The starting design is an antibody Fv against a carrier domain-containing protein from a Planctomycetota bacterium, and it sits on the target through its heavy-chain loops. All structures and binding outcomes here are computed predictions, not assay measurements.

Target: MSQAIPDVVYAALAAQLGIPAADLVRRQDDGLDRLGLDSHGLMRVLLDVERALGLPSLDLDDAALESPATLVAGVAAVARGP

Starting design: VH: QVQLQESGPGLVKPSETLSLTCTVSGGSVTSTRYEWGWIRQPPGKGLEWIGSIFYRRMTNYNPSLKSRVTISVDTSKNQFSLKMNSMTAADTAVYYCAREEYLSYDSDDGTSPFAFTYWGQGTLVTVSS VL: QSALTQPPSVSGAPGQRVAISCTGSSANIGSGSGVHWYQQLPRTAPKLLIYGGDKRPSGVPDRFSGSQSGTSASLVITGLQPEDEADYFCQSTFDPNTGGVFGTGTKVTVL

The predicted pose of the binder on its target:
Amino acid sequence: MSQAIPDVVYAALAAQLGIPAADLVRRQDDGLDRLGLDSHGLMRVLLDVERALGLPSLDLDDAALESPATLVAGVAAVARGP
Amino acid sequence: QVQLQESGPGLVKPSETLSLTCTVSGGSVTSTRYEWGWIRQPPGKGLEWIGSIFYRRMTNYNPSLKSRVTISVDTSKNQFSLKMNSMTAADTAVYYCAREEYLSYDSDDGTSPFAFTYWGQGTLVTVSS
Amino acid sequence: QSALTQPPSVSGAPGQRVAISCTGSSANIGSGSGVHWYQQLPRTAPKLLIYGGDKRPSGVPDRFSGSQSGTSASLVITGLQPEDEADYFCQSTFDPNTGGVFGTGTKVTVL
């Protein structure tokens, strides 16, 4: 059974940022850098999401990496795949 | 296998700008699995991290250098580059490009080991009038 | 940020044990990040030898071992061999915004 993609992404972000997932949902349009996510944190988030969803390497465009909301949308697009 | 190769001038005059390029083969400079860094080593001395770039957009710089350093990516050539303004004799060093990766993800004991696992051969840059 | 302090040199005869210290502060090693060690043979690029305090990458002999405690780390080479003659650098990787802090380097001489 697959986990809901938003839940997976927000859990991974919350773990790296130390911000509760509910707060991140309210701030879903804030920039990831403004939320305090650095490159190492983002690399860990992407690896956590890949593992949780059973995906190979995520190939996201720059627009997907802007905010929590765009990251959810980008992961959802890749997960739909062929 | 991934290979990194530095290119650029070996001699720079004081106050001029250094431009170096690292060509990546056997891998993609836009991978979300790796960060790409520049490290330098003055002759007979230790290593100094200059800065890194992740996914062509997230840059981090050594605070002591950040006012004069820019790192960028050229995805069409699979390269990343260093620009360093206002060079002085103190900037004479071997300059390395290197790939950083997250080691031991599945067995991470909280140490968060991001390490430079592949290095270019280095290029000597001398700053002299 | 100051460099991590290492002895400038250590030496040993073949087969002996040498230890290299790496001393930092609460701001770097003491922040809990693992310490990495790099071996640099003459006129070559550094090579990762130990990561995360005590872990060996594939292909590194088990006569190389690392440890860390508090604000210090140590690299130990047992069964010293002539090919171990090189410079050794420690690194504490902490917040990417402040960058990795490298040690001052230690030359190992095999007598």

Binder residues carry H: (heavy) or L: (light), target residues have no prefix, and numbering is sequential along each chain. CDR-H2 lies over S39, L42 and M43 and reaches D62. CDR-H1 spans from H40 to the L58 backbone, while CDR-H3 follows the helix from H40 toward R51.

The first mutant is H:R33K+H:Y102L+L:G99P, and predicted binding improves. In CDR-H1, lysine keeps the salt bridge to E50 but gives up L47 and S57. In CDR-H3, leucine only grazes R44 and L47, where tyrosine rested, and H:Y105 and H:S112 settle against R44. The CDR-L3 proline makes no lasting contact, though it may stiffen its loop. The contacts do not clearly explain the gain. This mutant becomes the reference, the design on which further swaps are made.

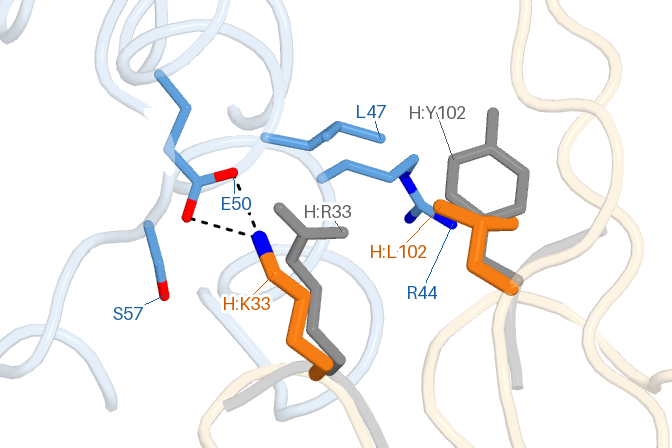
H:R33K and H:Y102L beside R44, L47, E50 and S57, with old side chains gray, new ones orange and target residues blue. Only one of the repeated predictions is pictured each time, with dashes for its possible hydrogen bonds; the discussion ignores those that don't recur across predictions.

The modelled interaction of the H:E35T+H:E100S mutant with the target suffers badly. H:E35 in CDR-H1 hydrogen-bonds to S39 and H40, and H:E100 in CDR-H3 to H40. Threonine merely brushes M43 and serine finds no partner, so both are probably too short to reach the histidine. The reference stands.

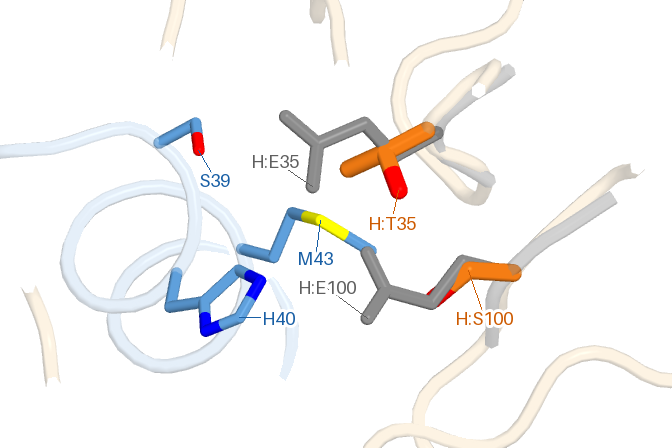
H:E35T and H:E100S with S39, H40 and M43.

Where H:Y34E+H:Y105F+L:N97D is made, predicted affinity slips. Phenylalanine in CDR-H3 still lies against L47 and D48, but the tyrosine's hydrogen bonds to D48 and R51 are gone. The new acids in CDR-H1 and CDR-L3 gain no contacts and may carry a cost of their own. None of these swaps is kept.

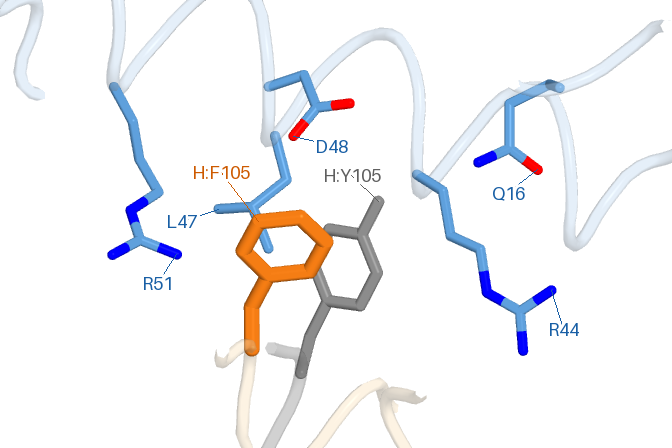
H:Y105F with Q16, R44, L47, D48 and R51.

Applied to the reference, H:Y34F+H:M58L+H:S107F is predicted to disfavor binding. Leucine in CDR-H2 trades D38 for L42, H:F107 in CDR-H3 leans on D48, and H:34 stays at the fringe of M43. A nonpolar ring beside a carboxylate may be a poor match, but the cause is not isolated. The mutant is dropped.

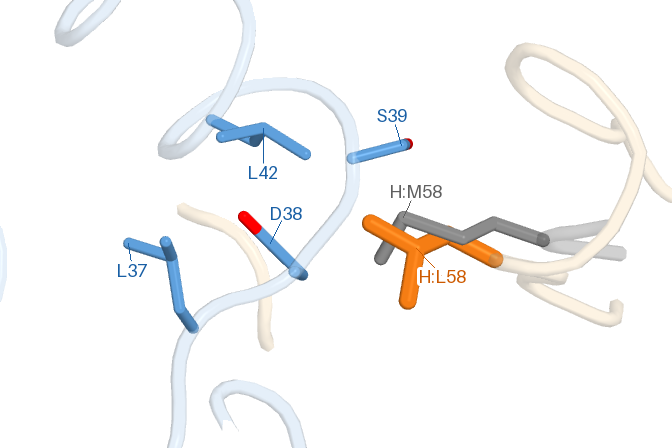
H:M58L with L37, D38, S39 and L42.

H:E35L+H:M58F seems, in the prediction, to help binding. Leucine replaces the glutamate's hydrogen bonds with close packing against S39, H40 and M43. Phenylalanine leaves D38 for L42 while keeping S39. Nonpolar side chains plausibly suit the L42 and M43 patch, although the earlier H:M58L mutant also reaches L42 and fares worse, so that contact is no guarantee. Both swaps enter the reference.

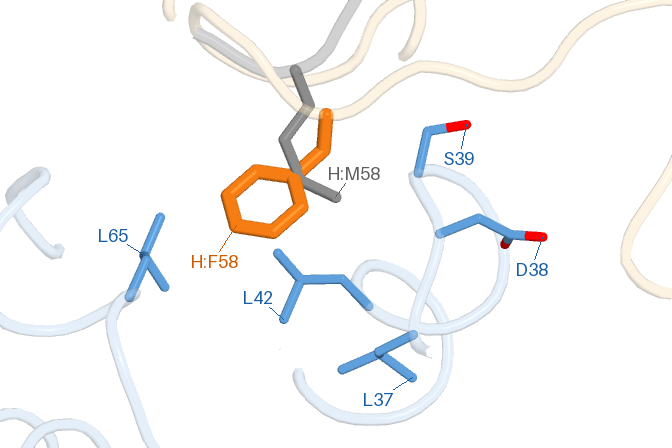
H:M58F with L37, D38, S39, L42 and L65.

With H:E100L+L:P96L, computed binding suffers greatly. Leucine at H:100 cannot hydrogen-bond through its side chain and loses H40 altogether. In CDR-L3, the backbone hydrogen bond from L:96 to R44 disappears, perhaps because proline holds the loop in shape. The backbone pairing of H:T59 with S39 also goes. The reference is unchanged.

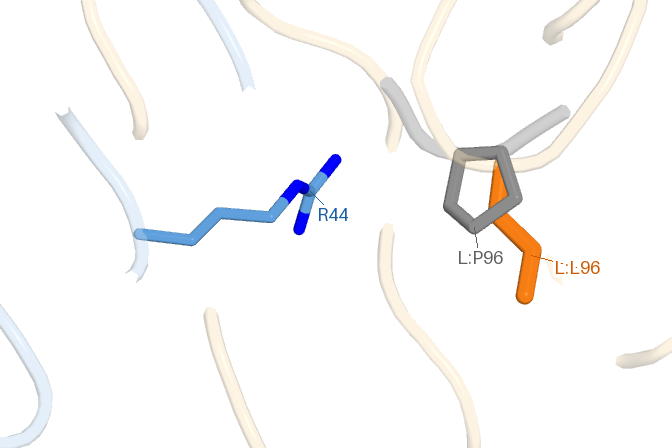
L:P96L with R44.

The predicted interaction between the target and the H:R56K+H:N60R+H:E100F mutant suffers severely. In CDR-H2, lysine retains the D62 salt bridge, and arginine gains one to D38 at the expense of the asparagine's hydrogen bonds to S39 and H40. Phenylalanine at H:100 loses H40 too. The new charge pair apparently cannot make up for the bonds around the histidine, and the swaps are discarded.

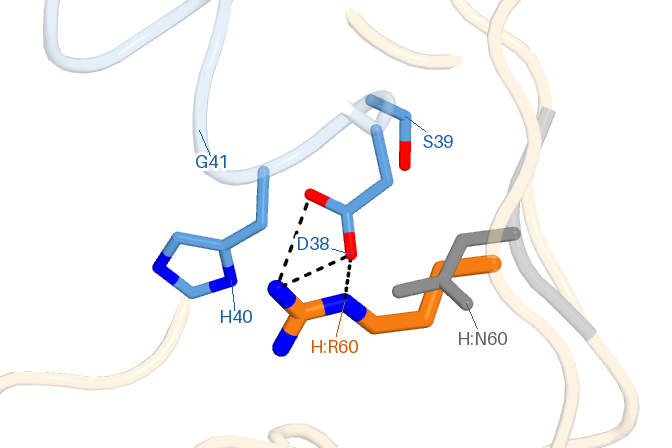
H:N60R with D38, S39, H40 and G41.

Where H:L35T+H:S107A+L:N97Q is made, expected affinity falls steeply. Threonine only skims the S39, H40 and M43 surface that leucine covers. In the reference, L:N97 hydrogen-bonds to Q16, R44 and H40, and the longer glutamine loses all of this. H:107 remains marginal near R51, so the other swaps are the likelier causes. Nothing carries forward.

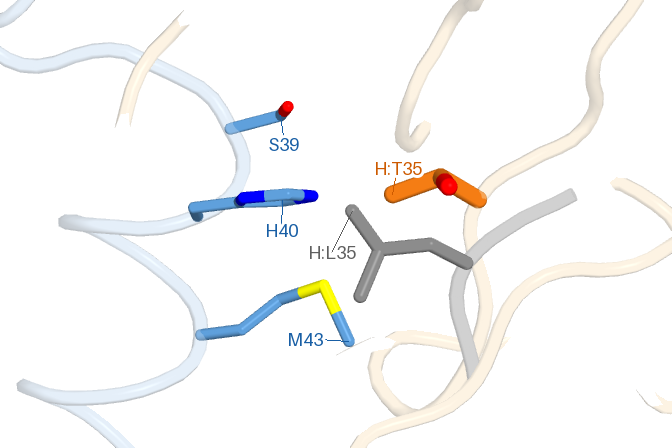
H:L35T with S39, H40 and M43.

Applied to the reference, H:T32M+H:L35G+L:P99I disfavors modelled binding. Methionine in CDR-H1 reaches L60 and L65 but forfeits the threonine's hydrogen bond to the L58 backbone. Glycine probably leaves a gap over S39 and H40, and isoleucine loses the contact that L:P99 now makes with H40. The reference holds.

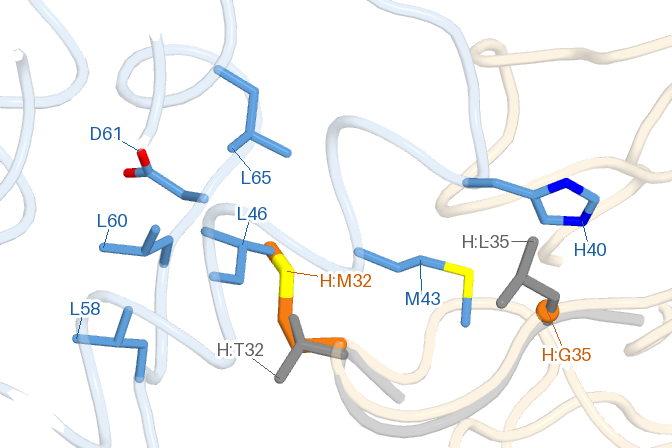
H:T32M and H:L35G with H40, M43, L46, L58, L60, D61 and L65.

H:F54W+H:Y55M+H:L102I seems not to matter much for predicted binding. In CDR-H2, tryptophan extends the phenylalanine's footprint to L65, while methionine keeps L65 but loses D61, D62 and the bond to the L60 backbone. Isoleucine meets L47 as leucine does, and the H:K33 salt bridge lapses. Gains and losses may cancel, and the mutant is not adopted.

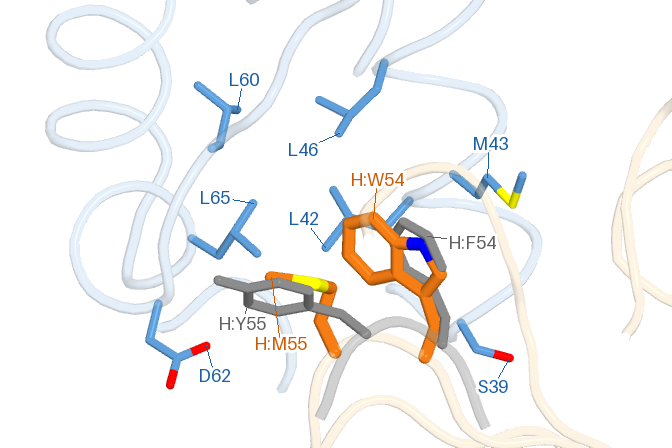
H:F54W and H:Y55M with S39, L42, M43, L46, L60, D62 and L65.

As for H:R56S+H:D106W, computed binding is essentially unaffected. Serine holds D62 by a hydrogen bond, and neighboring H:R57 takes over the salt bridge, which may explain the tolerance. Tryptophan in CDR-H3 rests against R51, which aspartate hardly reaches. The reference stays.

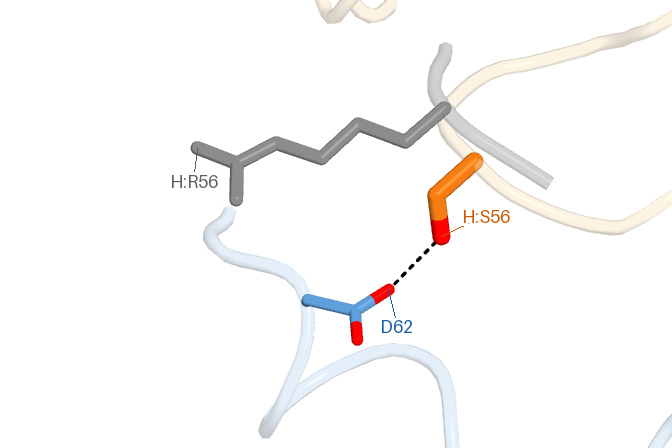
H:R56S with D62.

The modelled interaction of the H:S31T+H:F54L+H:S112R mutant benefits. Threonine in CDR-H1 hydrogen-bonds to D59, where serine has no stable partner, and adjacent H:T32 adds bonds to D59 and the L60 backbone. Leucine keeps S39, L42 and M43 and cedes L46 to H:T32. Arginine in CDR-H3 preserves the backbone bond to R44. A closer hold on the D59 loop may outweigh the loss of the H:K33 salt bridge and the H:Y55 bond to L60. This is the new reference.

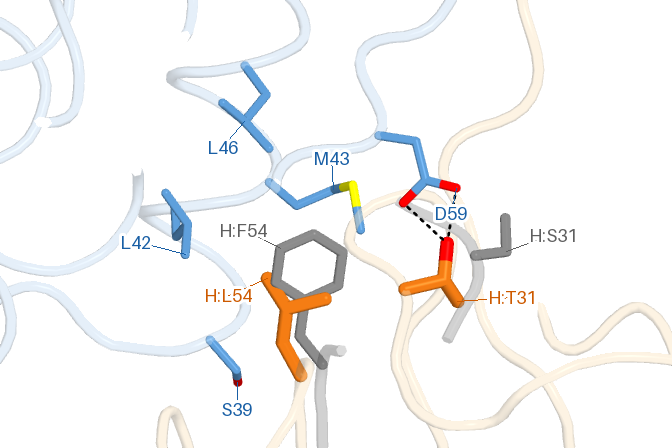
H:F54L and H:S31T with S39, L42, M43, L46 and D59.

Where H:D109G+L:G34L is made, predicted affinity is about preserved. These positions, in CDR-H3 and CDR-L1, have no persistent target contact before or after, which probably accounts for the indifference. Neither swap is retained.

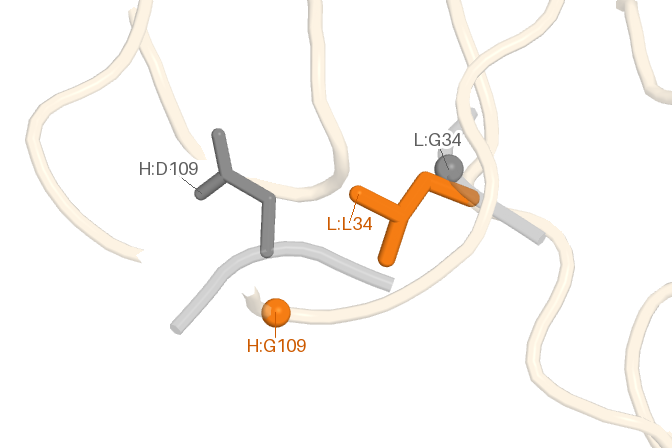
H:D109G and L:G34L, with no target residue near enough to draw.

Applied to the reference, H:L35F+H:N60I strongly disfavors predicted binding. The Fv cannot be placed reliably on the target, so no new contacts can be read. Phenylalanine may overfill the space that leucine occupies, and isoleucine lacks the amide that bonds to H40, but both explanations are conjecture. The mutant is set aside.

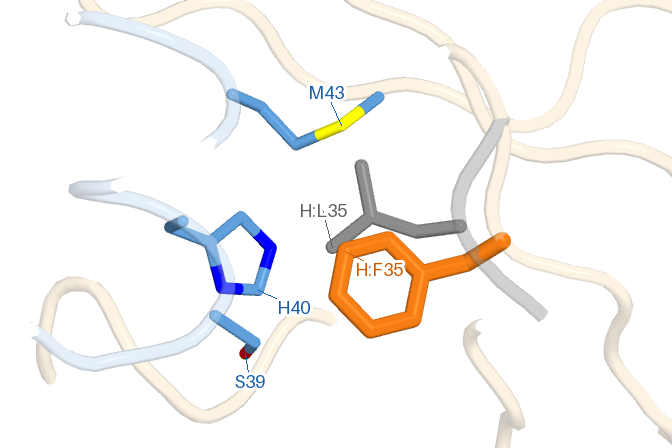
H:L35F with S39, H40 and M43.

H:F114R+L:P96A seems to hurt computed binding greatly. H:F114 in CDR-H3 covers H40, M43 and R44, whereas arginine keeps only H40 and may be repelled by R44. Alanine shifts the L:96 backbone bond from R44 to H40, and H:T59 and H:N60 lose their backbone bonds to S39. The reference is kept.

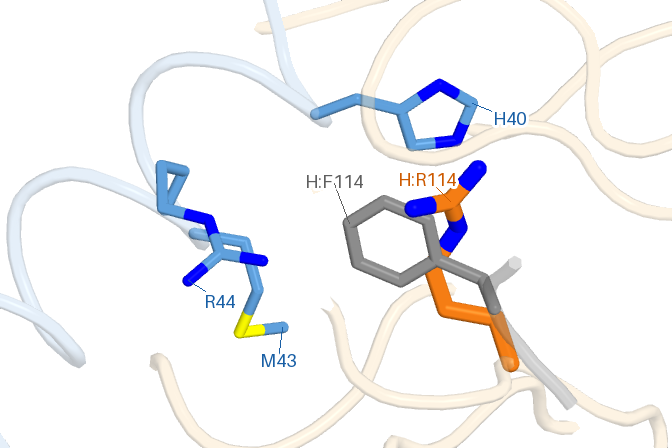
H:F114R with H40, M43 and R44.

The best design overall is H:S31T+H:R33K+H:E35L+H:F54L+H:M58F+H:Y102L+H:S112R+L:G99P. It is predicted to bind far better than the start, with a confidently modelled interface.

Final design: VH: QVQLQESGPGLVKPSETLSLTCTVSGGSVTTTKYLWGWIRQPPGKGLEWIGSILYRRFTNYNPSLKSRVTISVDTSKNQFSLKMNSMTAADTAVYYCAREELLSYDSDDGTRPFAFTYWGQGTLVTVSS VL: QSALTQPPSVSGAPGQRVAISCTGSSANIGSGSGVHWYQQLPRTAPKLLIYGGDKRPSGVPDRFSGSQSGTSASLVITGLQPEDEADYFCQSTFDPNTPGVFGTGTKVTVL

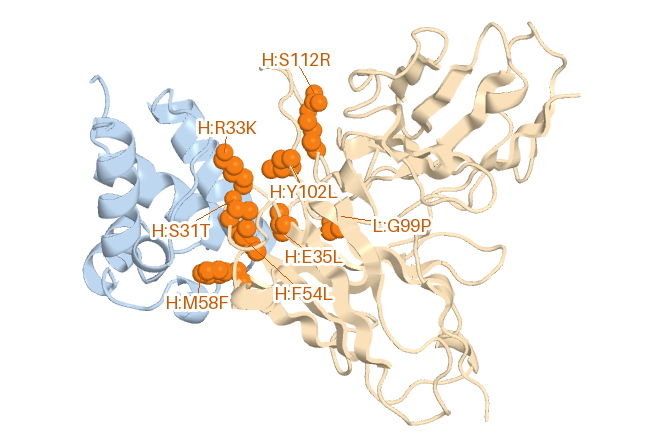
The final complex, with the target pale blue, the binder pale orange and side chains that differ from the start as orange spheres.

The predictions favor a binder that surrounds the helix from S39 to R44 with both nonpolar packing and well-placed hydrogen bonds, though the swaps come in groups and each position's role is inferred. The packing comes from leucine at H:35, phenylalanine at H:58 and H:114, and a hydrophobic residue at H:54, where size seems flexible. The polar side calls for glutamate at H:100 and asparagine at H:60 to engage H40, supported by L:N97 and the prolines at L:96 and L:99. Threonines at H:31 and H:32 suit the loop from L58 to L60, and arginines at H:56 and H:57 complement D62 and E66, although H:56 appears to tolerate serine.

The predictions argue against threonine, glycine or phenylalanine at H:35, a positive charge at H:114, replacing L:P96, and above all removing the hydrogen bonds that H:E100 and H:N60 make to H40.